Scientist: The target is a DUF6455 domain-containing protein from Rhodobacterales, with this sequence: MIGYVEAPRAWSLTRGMARVAGVNLPDAVLEGWLTRAELAEMVDRCQTCTASDACTGWLSHSGRSTVLPAFCRNKTEIEALAS

The starting minibinder is: SNLINPIDDIMAYMTVQIHDHHPHTARRVARYTNAAENALDRAGPDSPEALAIFRNASEEVIRIAEDVVKLDPDDHELKALLKHLKDHFLDFIN

The two are predicted to dock like this:
């Protein structure tokens, strides 16, 4: 499983995008809505994403939204957790 | 901003790491980190009051994690997270 030390930026971007949708990823794991393996898959998608600079810029100015940007490879998973 | 800082990111991941074997302790960490995030969200990252809450939460999480490492010394991922957290926290208070 990918840990924070291996992918600190990917973790930050994954968490930031979840925060846009009002999803607290650690709480989702603790409450059983998200497995640790599923969280690792989300972080891995960010680690291999080619849009990380654009994502960083977008997250820096975004507020809360129920609709995540189409460029995000975690859009479907995060929106499902928010519902 | 939906990006906070490395200390907050590390504490969030530490919550997940501690949960594997210490679920009650992970909920304690989550309460501190959630309170700190809420304070920064409400008052902004430059609010002295919010920064004081964040600093106190970081100190408590470090103490909790040190206790967990003593109970579970083979959790090398947690040890690495704790080292990174302490390094960033020292930079934060200096």
């Amino acid at each position: 499983m990918i840990g924070y030390v291996e992918a600190p930026r990917a973790w930050s971007l994954t968490r930031g995008m979840a925060r846009v949708a009002g999803v607290n990823l650690p709480d989702a794991v603790l409450e059983g809505w998200l497995t640790r393996a599923e969280l690792a898959e989300m972080v891995d998608r960010c680690q291999t994403c080619t849009a990380s600079d654009a994502c960083t810029g977008w997250l820096s100015h975004s507020g809360r939204s129920t609709v995540l940007p189409a460029f995000c490879r975690n859009k479907t998973e995060i929106e499902a957790l928010a519902s | 901003s939906n990006l906070i800082n490395p200390i907050d990111d590390i504490m969030a991941y530490m919550t997940v790491q501690i949960h594997d074997h210490h679920p009650h302790t992970a909920r304690r960490v989550a309460r501190y980190t959630n309170a700190a995030e809420n304070a920064l969200d409400r008052a902004g990252p430059d609010s002295p009051e919010a920064l004081a809450i964040f600093r106190n939460a970081s100190e408590e999480v470090i103490r909790i994690a040190e206790d967990v490492v003593k109970l579970d010394p083979d959790d090398h991922e947690l040890k690495a997270l704790l080292k990174h957290l302490k390094d960033h926290f020292l930079d934060f208070i200096n």

All structures and effects on binding discussed here are computed predictions, not measurements.

What does Thr15Val do in the binder's first helix?

Colleague: It is expected to enhance affinity, and this variant becomes the working design. Both side chains rest against the target's Pro26 and Leu30, but valine replaces threonine's hydroxyl with a methyl, which probably suits that nonpolar surface better. Binder Glu37 also gains packing against target Arg19.

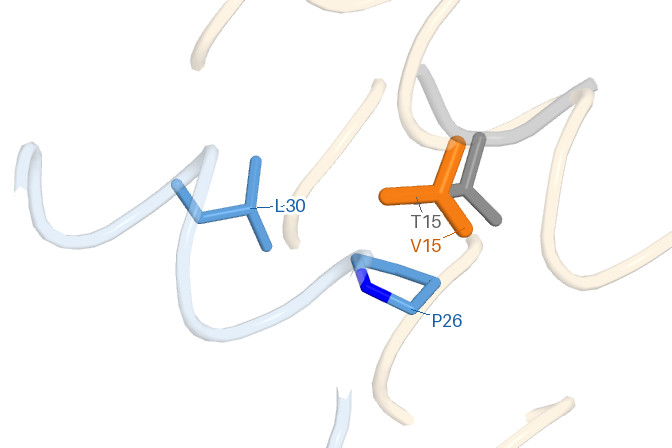
Thr15Val beside target Pro26 and Leu30, with the old side chain gray, the new one orange and target residues blue. Only one of the repeated predictions is pictured each time, with dashes for its possible hydrogen bonds; only those that persist from model to model count as bonds in the text.

Scientist: What about Glu37Asp, in the second helix?

Colleague: It is predicted to be neutral, so glutamate stays. The shorter aspartate keeps the salt bridge to target Arg15 but loses contact with Arg19, a link that appears dispensable.

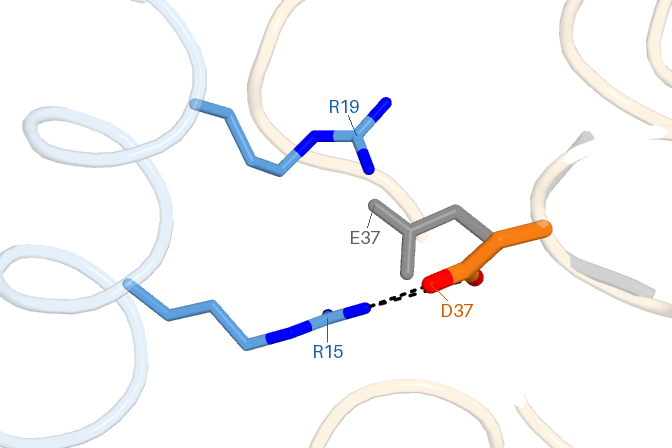
Glu37Asp with target Arg15 and Arg19.

Scientist: And Val16Ile, back in the first helix?

Colleague: It ranks about the same, and valine remains. Valine sits against the target's Pro26, Val29, Arg36 and Leu39. Isoleucine keeps that packing and reaches Trp11, but the backbone hydrogen bond to Arg36 goes.

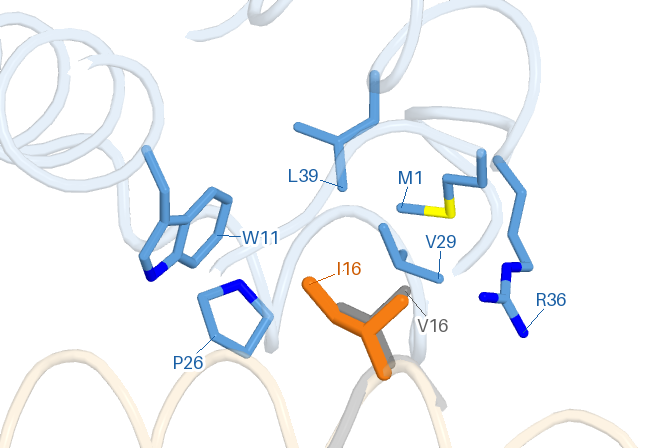
Val16Ile among target Trp11, Pro26, Val29, Arg36 and Leu39.

Scientist: How does Ala12Ile/Tyr13Leu fare in that helix?

Colleague: Predicted binding is far weaker, and the binder can no longer be placed reliably. In the working design, Ala12 lies against target Arg15, while Tyr13 touches Trp11, Arg15 and Leu39 and hydrogen bonds to Trp11's backbone. Crowding at 12, losing the aromatic ring and hydroxyl at 13, or both could be responsible.

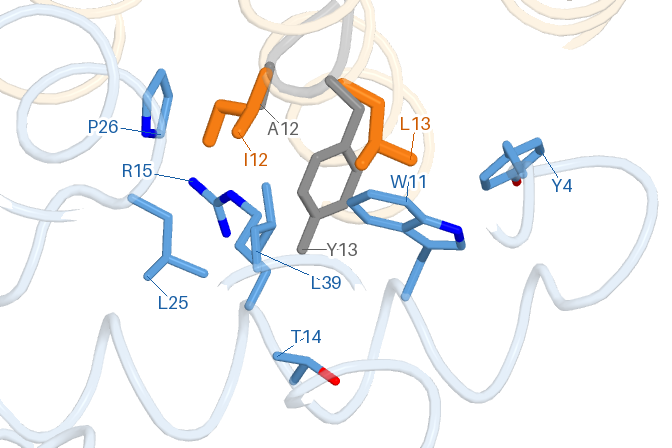
Ala12Ile/Tyr13Leu near target Trp11, Arg15, Pro26 and Leu39.

Scientist: What happens with Asn2Leu/Arg27His?

Colleague: It ranks worse and is set aside. At the start of the first helix, leucine still touches target Arg19 and Val20 but loses asparagine's hydrogen bonds to Arg19, Leu59, Ser62 and Gly63. In the second helix, histidine still touches target Leu30 but lacks arginine's hydrogen bond to that backbone and its salt bridge to Glu31. Either polar loss could matter.

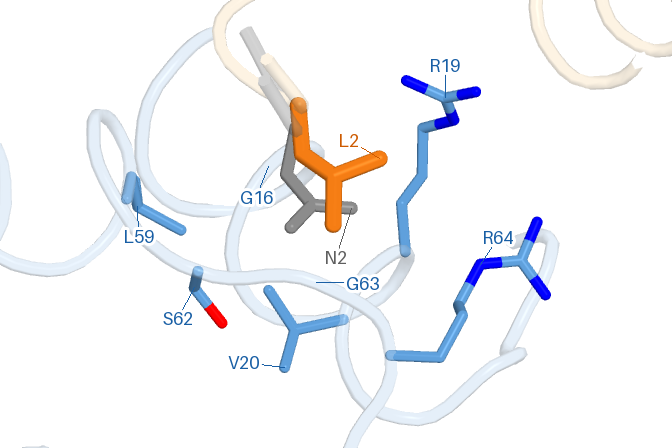
Asn2Leu near target Arg19, Val20, Leu59, Ser62 and Gly63.

Scientist: And Ala80Pro, in the fourth helix?

Colleague: Predicted binding is essentially unchanged, so alanine stays. It only grazes target Val5, and proline has no lasting contact. Proline often disrupts helices, but no net cost shows here.

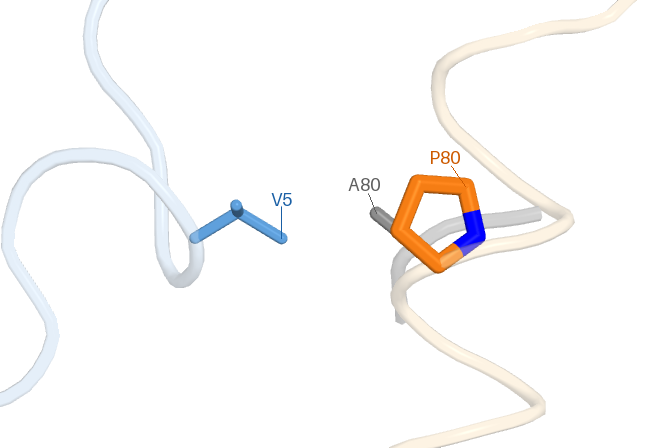
Ala80Pro near target Val5.

Scientist: What comes of Ser1Asn/Ala12Tyr?

Colleague: That variant is expected to be a much weaker binder. At the binder's tip, asparagine keeps serine's contact with target Ser60 and adds a backbone hydrogen bond to Ser62. Tyr12 reaches beyond target Arg15 to Pro26, while binder Val16 loses contact with target Val29. The bulky ring may push the helix out of place, though the changes aren't separated.

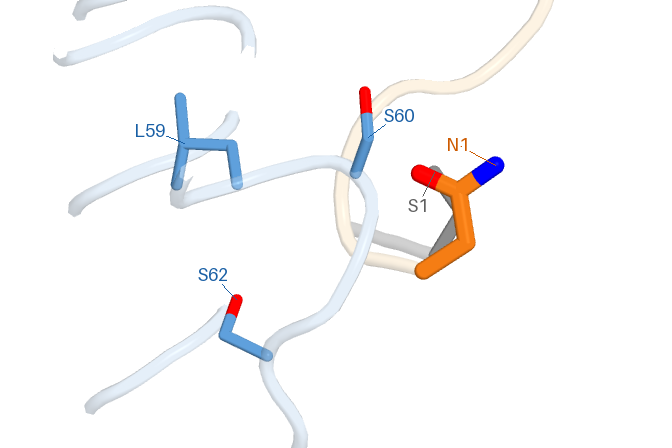
Ser1Asn with target Leu59, Ser60 and Ser62.

Scientist: How about Pro6Asp/Ser47Asp?

Colleague: The pair is predicted to be beneficial and joins Val15 in the working design. Pro6, early in the first helix, only brushes target Tyr4, and Ser47 lies in a loop with no persistent target contact. Neither aspartate engages the target steadily, so their own contacts don't explain the gain. Elsewhere, binder Asp8 gains a salt bridge to target Arg19 and Asp9 gains contact with Trp11, while binder Ser1 and Asn2 lose touch with Ser60 and Arg19, respectively. The helix may settle differently, but neither change can be credited alone.

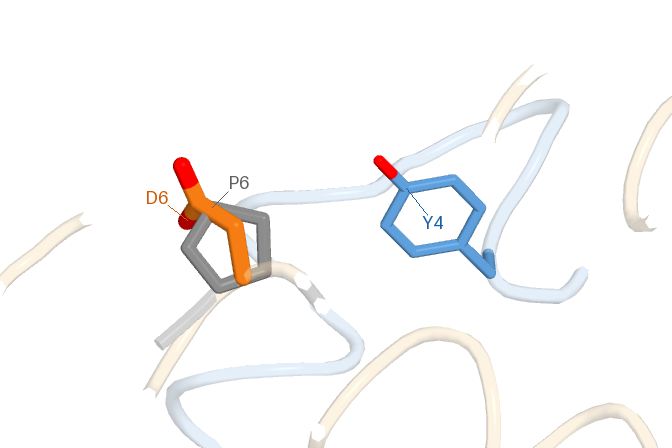
Pro6Asp near target Tyr4.

Scientist: What does Asp8Val/Asp41Glu do?

Colleague: It ranks about level with the working design and isn't kept. Valine gives up Asp8's salt bridges to target Arg15 and Arg19. In the second helix, the longer Glu41 keeps the bridge to Arg19 and reaches Arg64, while binder Glu37 also pairs with Arg19. These acids may compensate.

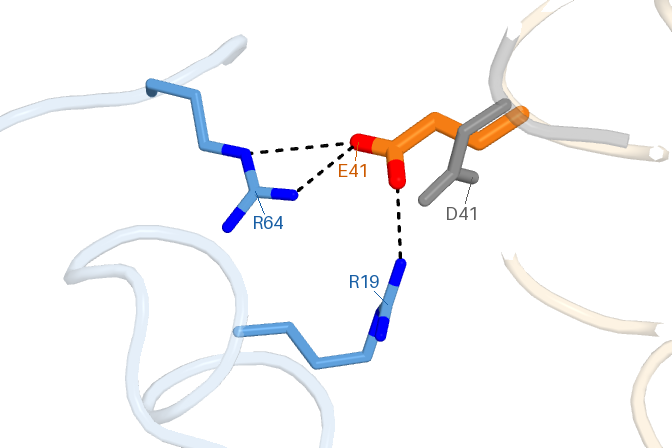
Asp41Glu with target Arg19 and Arg64.

Scientist: And Val16Ile on this working design?

Colleague: It is again predicted to be neutral, so valine stays. As before, isoleucine adds contact with target Trp11 and loses the backbone hydrogen bond to Arg36. The site seems to accept either branched hydrophobic residue.

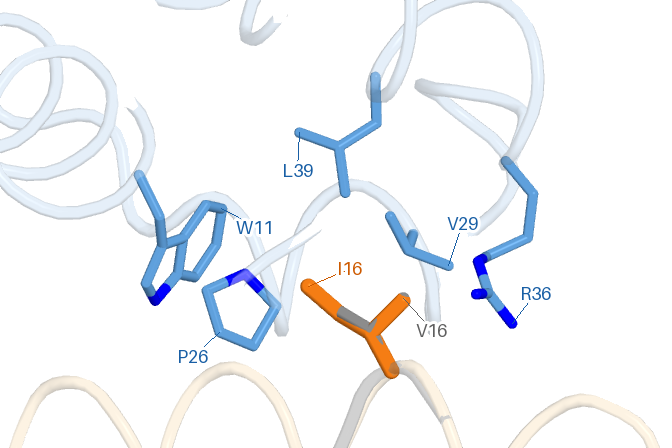
Val16Ile with target Trp11, Pro26, Val29, Arg36 and Leu39.

Scientist: What about Val16Glu?

Colleague: It is expected to reduce affinity sharply. Glutamate retains contact with target Val29 and Leu39 and the backbone bond to Arg36, but no longer packs against Pro26 or Arg36. Binder Tyr13 and Gln17 also lose their hydrogen bonds to Arg36, and binder His19 leaves Val29. No salt bridge forms with the nearby arginine, so the likely problem is an unpaired charge in a greasy site.

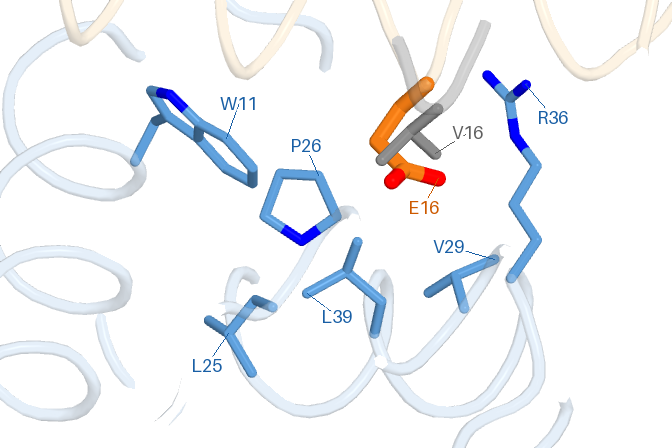
Val16Glu among target Pro26, Val29, Arg36 and Leu39.

Scientist: How does Ala12Val do by itself?

Colleague: It ranks worse, so alanine is retained. Valine touches target Trp11 and Pro26 as well as Arg15, but more contact need not mean a better fit. Together with the variants carrying isoleucine or tyrosine here, this suggests there is little room beyond a methyl group.

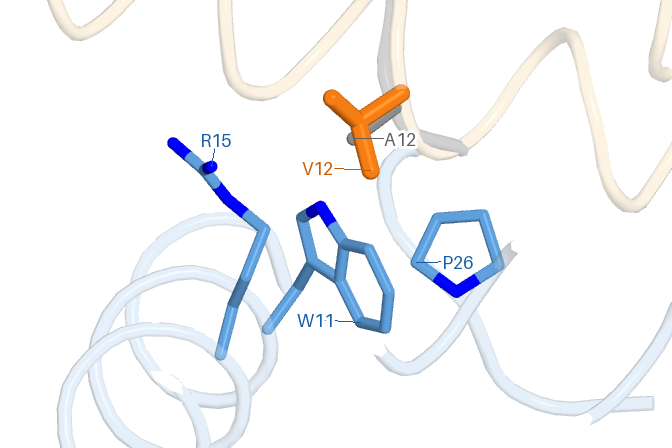
Ala12Val with target Trp11, Arg15 and Pro26.

Scientist: And Glu77Arg, in the fourth helix?

Colleague: Predicted binding is about the same, and glutamate stays. It rests on target Val5, close to the like charge of target Glu6. Arginine trades that packing for a salt bridge to Glu6 and a hydrogen bond to the backbone of target Met1. Polar pairings on this terminal loop may be too exposed to add much.

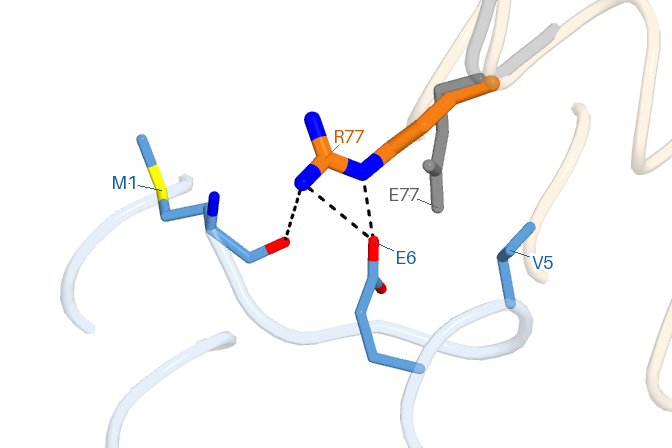
Glu77Arg with target Met1, Val5 and Glu6.

Scientist: What does Ile10Ser do in the first helix?

Colleague: It is predicted to be deleterious and is dropped. Isoleucine lies against target Tyr4, which the small, polar serine scarcely reaches. Binder Glu77 and Leu81 also lose contact with target Val5, suggesting that Ile10 helps hold that loop against the binder.

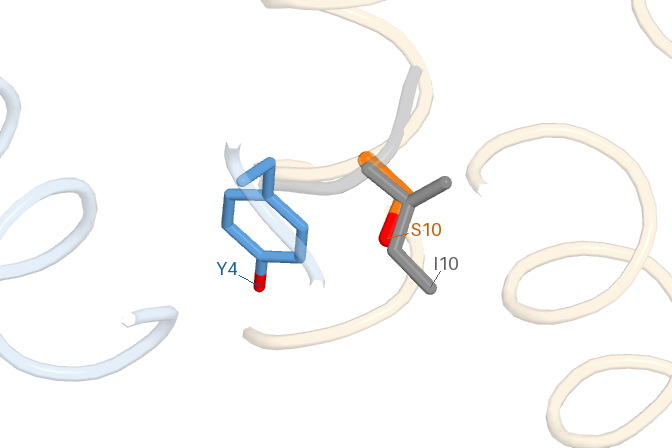
Ile10Ser beside target Tyr4.

Scientist: How about Asp8Asn/Glu77Val?

Colleague: It ranks much the same, leaving the working design as it is. Uncharged Asn8 loses the salt bridges to target Arg15 and Arg19, while binder Glu37 again picks up Arg19. Val77 removes the like charge near target Glu6 but makes only faint contact with Val5. Losses and gains may cancel.

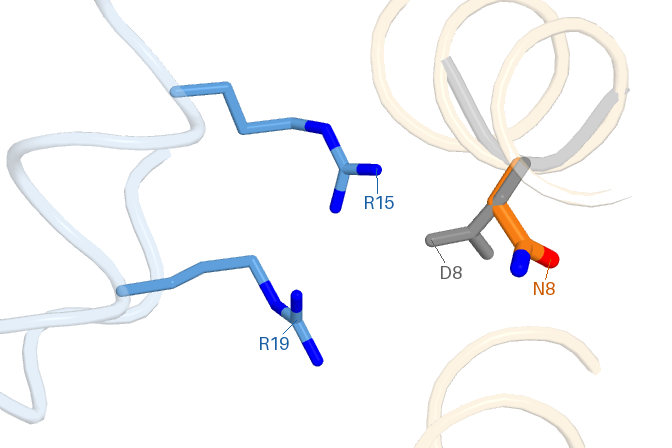
Asp8Asn with target Arg15 and Arg19.

Scientist: And Ala26Val, in the second helix?

Colleague: Predicted binding is much weaker, with no dependable placement on the target. Alanine only skims target Leu30, so lost contacts don't explain it. Valine's branching might crowd that spot or disturb the packing of the binder's own helices.

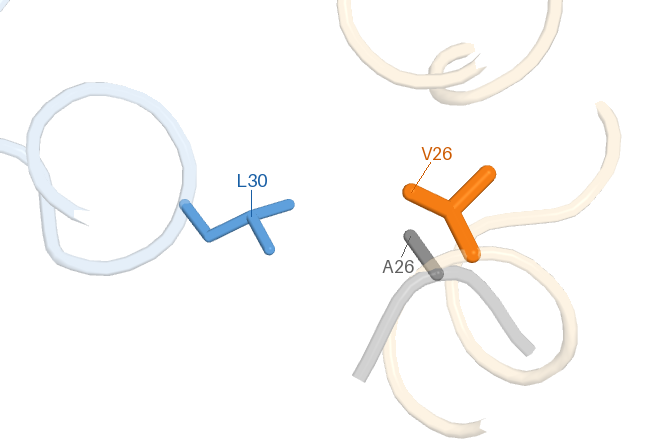
Ala26Val near target Leu30.

Scientist: Which design is best overall?

Colleague: The one carrying Pro6Asp/Thr15Val/Ser47Asp. It ranks far better than the start, and its interface is predicted with confidence. Its sequence is: SNLINDIDDIMAYMVVQIHDHHPHTARRVARYTNAAENALDRAGPDDPEALAIFRNASEEVIRIAEDVVKLDPDDHELKALLKHLKDHFLDFIN

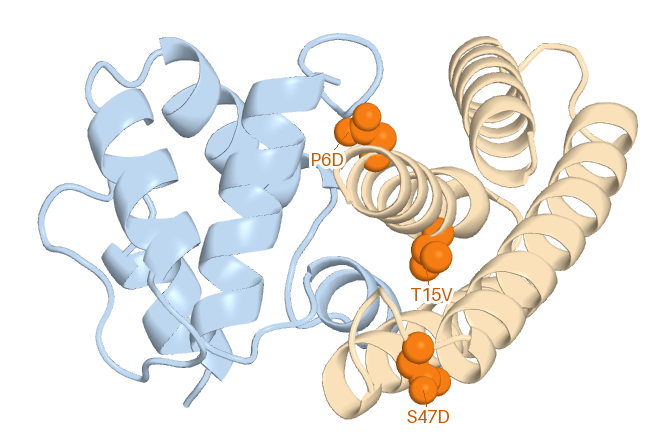
The final complex, with the target pale blue, the binder pale orange and side chains that differ from the start as orange spheres.

Scientist: So what does this target want from a binder?

Colleague: The predictions favor a first helix that lays hydrophobic side chains on the target's nonpolar surface. That means valine at binder position 15 against target Pro26 and Leu30, valine or isoleucine at 16 against Pro26, Val29 and Leu39, and isoleucine at 10 against Tyr4. Binder Tyr13 covers target Tyr4 and Trp11, with Leu81 and His84 also resting on Tyr4, although none of these three is changed alone.

Polar partners surround that patch. Binder Asp8, Asp9, Glu37 and Asp41 face target Arg15 and Arg19, where some salt bridges seem interchangeable. Binder Tyr13, Gln17 and Asp20 engage target Arg36, and binder Asn34 bonds to target Asn24 and Asp27. Binder Asn2 and Arg27 are best kept as a precaution, and the aspartates at 6 and 47 are favored together, for unclear reasons.

The predictions argue against enlarging binder Ala12 or Ala26, placing a negative charge at 16, or shrinking Ile10 to a small polar residue.